User: Which surface does this nanobody series cover on the NHR domain of human Neuralized-like protein 4?

Target: TLEFLENHGKNILLSNGNRTATRVASYNQGIVVINQPLVPQLLVQVRIDFLNRQWTSSLVLGVITCAPERLNFPASACALKRAAWLLRGRGVFHNGLKICEKFGPNLDTCPEGTILGLRLDSSGGLHLHVNGVDQGVAVPDVPQPCHALVDLYGQCEQVTIVNP

Starting nanobody: QLQLVETGGGLVKPGGSLRLSCVVSGFTGRIYGSAWVRQAPGKELEWVSSIRDYTGSTYYEDSVKGRFTISTDNAKNTLYLQMSSLKPEDTAVYYCARLIEESDGRLRLHWGQGTQVTVSS

Advisor: The site is a patch of strands and loops, mostly from the beginning of the domain, with a mix of polar, charged and hydrophobic side chains. The starting nanobody has no reliable placement on the target. All structures and binding effects here are computed rather than measured, and may be mistaken. Numbering runs sequentially along each chain, without an antibody scheme.

User: What does changing the binder's R to S at position 52 do?

Advisor: It underperforms the start in silico. This CDR2 position trades a long, positive side chain for a short, polar one, but neither version docks clearly enough to identify a lost contact.

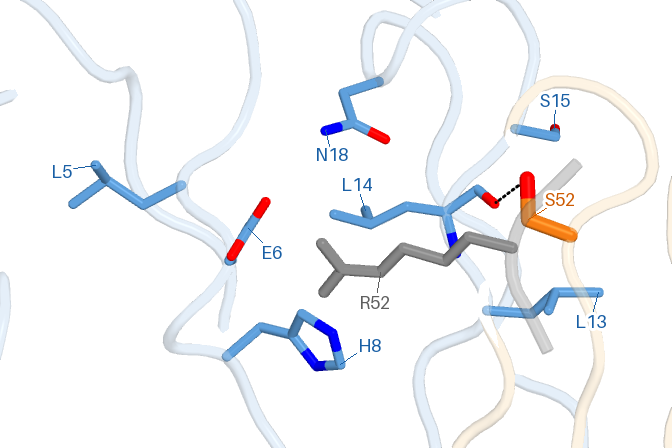
R to S at position 52, with the old side chain gray, the new one orange and target residues including E6, L14 and N18 blue. The close-ups each come from a single predicted structure, whose polar contacts are dashed; the text goes by what most predictions agree on, which may be fewer bonds.

User: And Y to D at position 54?

Advisor: Predicted affinity decreases from the start. An aromatic ring in CDR2 gives way to a small acid, and without a settled pose the cause stays open.

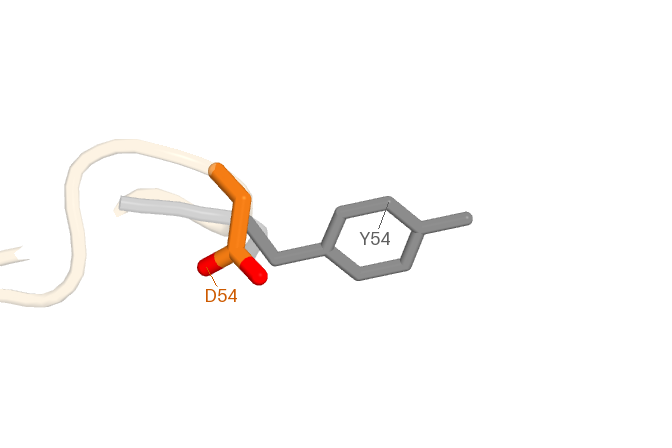
Y to D at position 54, with the old binder laid onto the new pose and no target residue close enough to draw.

User: What about A to F at position 35, L to N at position 107 and L to S at position 109 together?

Advisor: The combination ranks lower than the start. It adds bulk in CDR1 and makes two hydrophobic CDR3 positions polar. The placement remains uncertain, and no single change can take the blame.

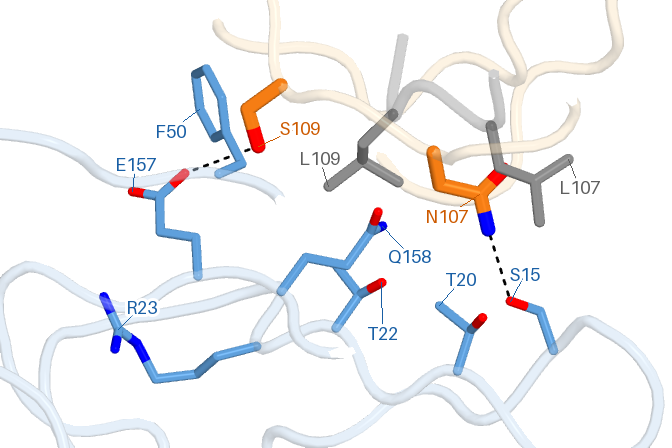
L to N at position 107 and L to S at position 109, with target T20, T22, F50 and Q158.

User: How does R to G at position 52 fare?

Advisor: This is expected to be a weaker binder than the start. There are no dependable contacts to compare, though the serine and glycine results together suggest that length or positive charge matters here.

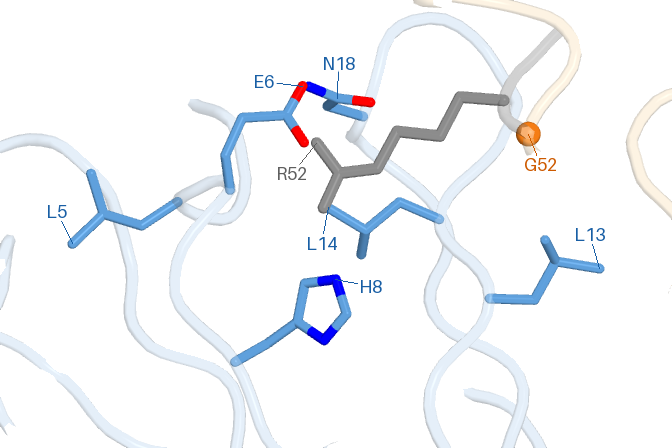
R to G at position 52, with target E6, L14 and N18.

User: Next door, D to S at position 53?

Advisor: It ranks below the start. CDR2 loses a carboxylate, which might support the loop or meet the target, but the modelled complexes are too uncertain to tell.

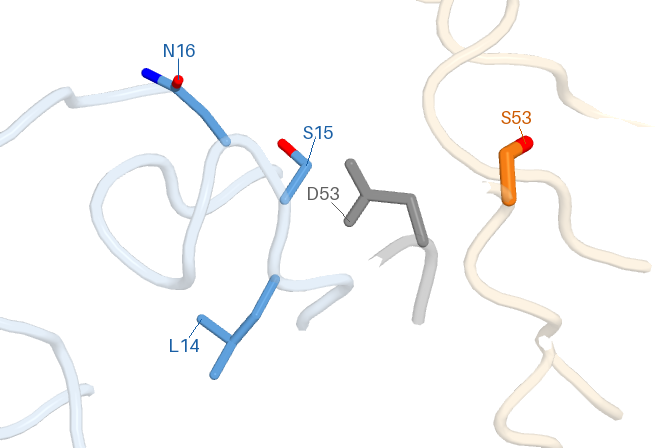
D to S at position 53, with target L14, S15 and N16.

User: What happens with R to L at position 108?

Advisor: Predicted affinity falls. A shorter, branched hydrocarbon replaces a charged side chain in CDR3, and the nanobody still has no defined position on the target.

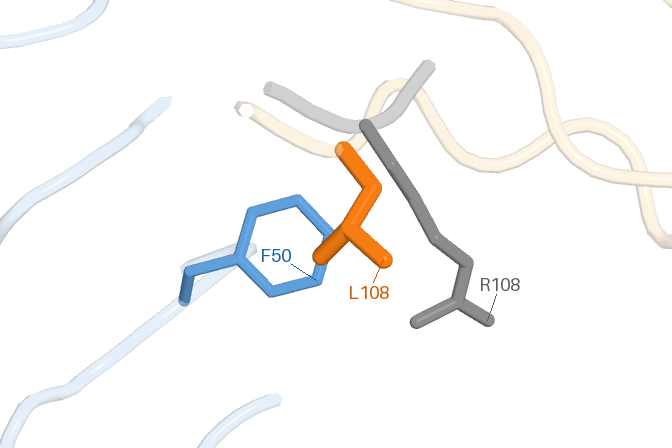
R to L at position 108, with target F50.

User: And L to Y at position 109?

Advisor: It underperforms in silico, so the start remains the current lead. A larger ring may fit this CDR3 position poorly, but no trustworthy pose supports that explanation.

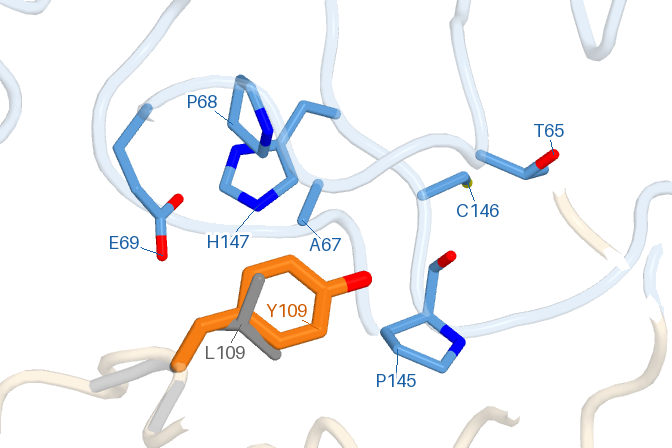
L to Y at position 109, with the old binder laid onto the new pose and target residues including T65, P68, E69 and H147.

User: What about Y to L at position 32?

Advisor: This step ranks slightly higher and becomes the current lead. The nanobody now has a credible pose, with L32 in CDR1 just grazing target S15. So faint a contact suggests that removing the ring matters more than anything leucine adds.

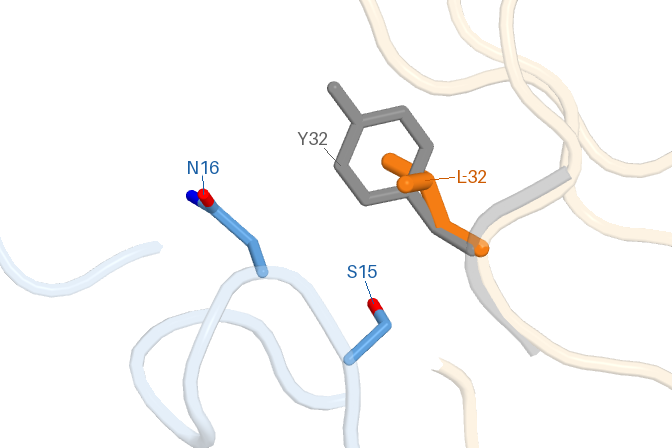
Y to L at position 32, with target S15 and N16.

User: On that background, R to M at position 108?

Advisor: A weaker binder is expected, so arginine stays. Binder R108 rests against target F50, whereas the methionine variant loses its clear placement. Since leucine also fares worse, hydrophobicity alone seems insufficient; arginine's flat, charged end may suit the aromatic ring.

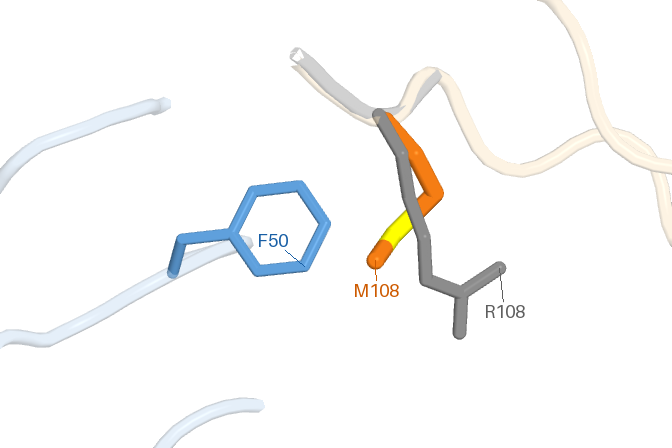
R to M at position 108, with target F50.

User: What does L to Q at position 32 do?

Advisor: Predicted affinity increases sharply, making this the current lead. Where leucine only brushes target S15, glutamine hydrogen-bonds to the backbone of target N16. Elsewhere, binder R52 gains a hydrogen bond to target N18, and binder L99 settles against target L13. A flexible amide probably reaches a polar partner that leucine cannot bond with and tyrosine is poorly shaped for, helping seat the other loops.

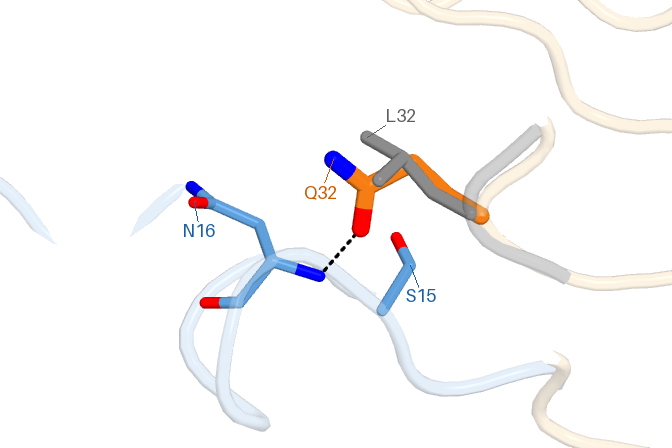
L to Q at position 32, with target S15 and N16.

User: And R to K at position 52?

Advisor: The ranking is essentially unchanged, and the current lead keeps arginine. Both residues form a salt bridge with target E6, lie against L14 and hydrogen-bond to N18, so either long, positive side chain appears adequate. New packing of binder L107 on target N16 and binder L109 on target T22 brings no evident advantage.

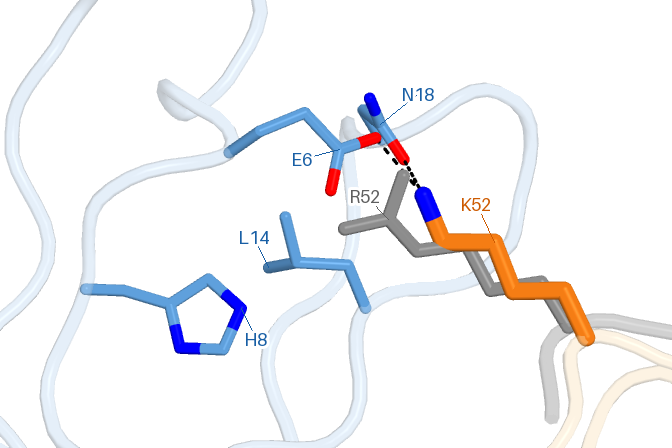
R to K at position 52, with target E6, H8, L14 and N18.

User: What if R to K at position 52 comes with Y to D at position 54 and S to K at position 57?

Advisor: Together they outperform the current lead in silico, and all three CDR2 changes carry forward. K52 keeps arginine's contacts with target E6, L14 and N18. Position 54 has no persistent target contact before or after, while K57 adds a salt bridge to target E6 that serine lacks. That bridge is a plausible contributor, but this step does not isolate it.

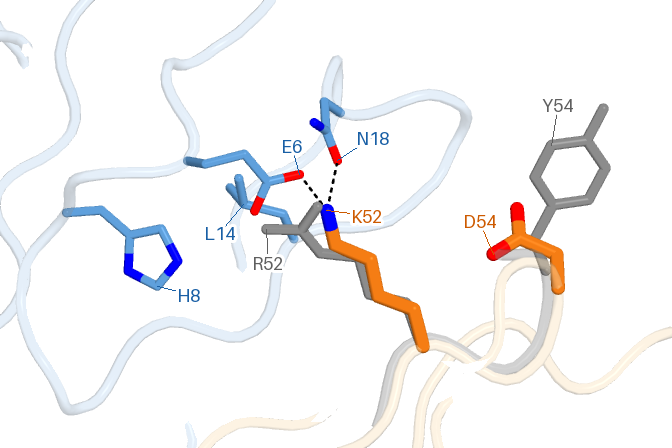
R to K at position 52 and Y to D at position 54, with target E6, H8, L14 and N18.

User: Then K to S at position 57?

Advisor: Predicted affinity holds about level, and K57 stays in the current lead. Serine gives up the bridge to target E6, binder Q32 loses its bond to target N16, and binder V37 picks up packing against target V24. The bridge therefore looks dispensable. D54 may help in this background, despite ranking lower on the starting one, but the contacts do not explain the previous gain.

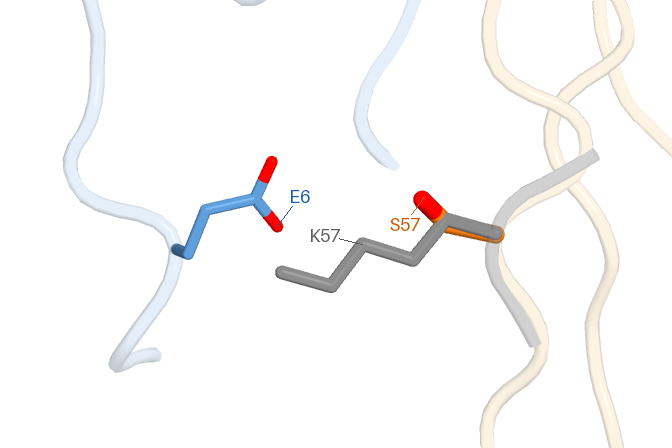
K to S at position 57, with target E6.

User: How about L to I at position 107?

Advisor: It is expected to be a slightly stronger binder and becomes the current lead. This CDR3 residue keeps its backbone hydrogen bond to target Q158, while its packing shifts from target T20 to N16. Binder L99 also gains contact with target T22. Branching closer to the backbone may fit this surface a little better.

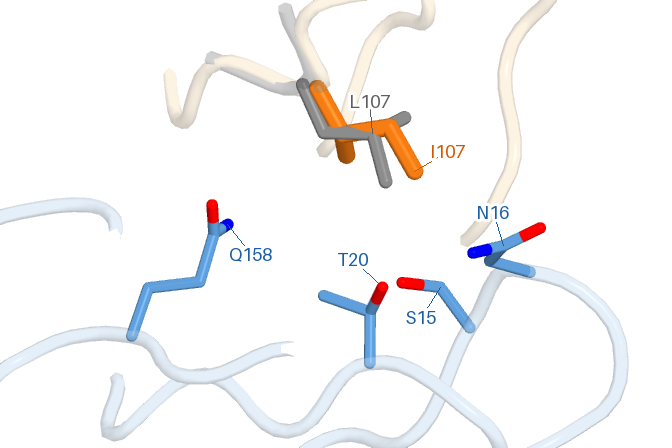
L to I at position 107, with target S15, N16, T20 and Q158.

User: What comes of Y to Q at position 59?

Advisor: It ranks about the same, so tyrosine is retained. Y59 in CDR2 hydrogen-bonds to target E6, whereas glutamine only skims E6 and H8. Binder L109 gains packing against target T22, which may compensate, or the hydrogen bond may simply contribute little.

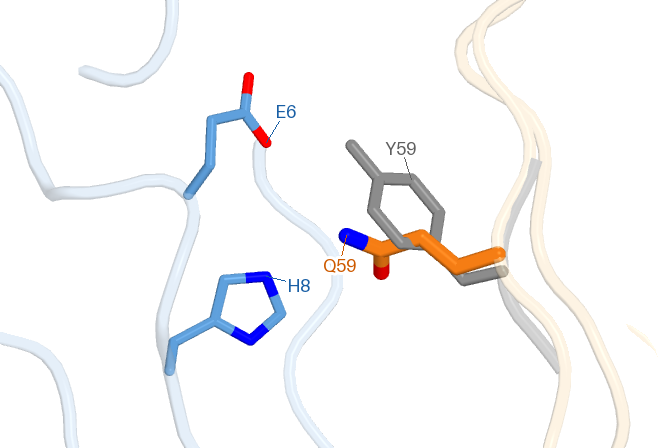
Y to Q at position 59, with target E6 and H8.

User: And R to F at position 106?

Advisor: The two perform comparably in silico, and the current lead stands. Phenylalanine preserves this CDR3 position's contact with target F50 but loses arginine's hydrogen bond to the backbone of target D49. The salt bridge from binder E61 to target K10 also disappears. Covering F50 may matter more than those polar links.

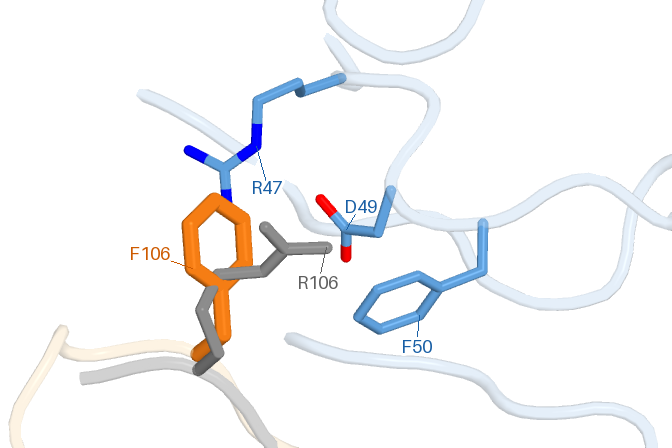
R to F at position 106, with target R47, D49 and F50.

User: Which design is best overall?

Advisor: It is the one carrying Q32, K52, D54, K57 and I107, which ranks far higher than the start and has a well-defined predicted interface.

Its sequence is: QLQLVETGGGLVKPGGSLRLSCVVSGFTGRIQGSAWVRQAPGKELEWVSSIKDDTGKTYYEDSVKGRFTISTDNAKNTLYLQMSSLKPEDTAVYYCARLIEESDGRIRLHWGQGTQVTVSS

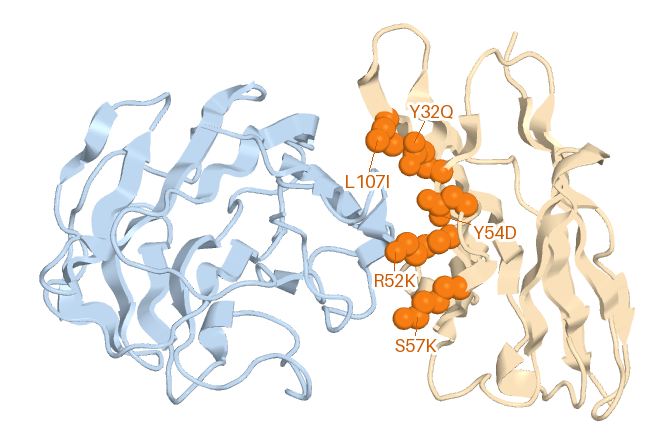
The whole final complex, with the target pale blue, the binder pale orange and side chains that differ from the start as orange spheres.

User: What does this target want from a binder?

Advisor: The predictions most clearly favor glutamine at binder position 32, reaching the backbone of target N16, and a long, positive side chain at 52 for target E6 and N18. In CDR3 they favor aliphatic packing: L99 against target L13 and T22, L109 against target V24, and I107 against target N16, with its backbone bonded to target Q158. Target F50 is covered by binder R108 and by either arginine or phenylalanine at 106.

The binder's framework residues W47 and E61 meet target K10, and binder Y59 bonds to target E6, although the polar links from 57, 59 and 61 each appear expendable. The predictions argue against tyrosine or leucine at 32 and leucine or methionine at 108. With less structural support, they also disfavor serine or glycine at 52, serine at 53 and tyrosine at 109.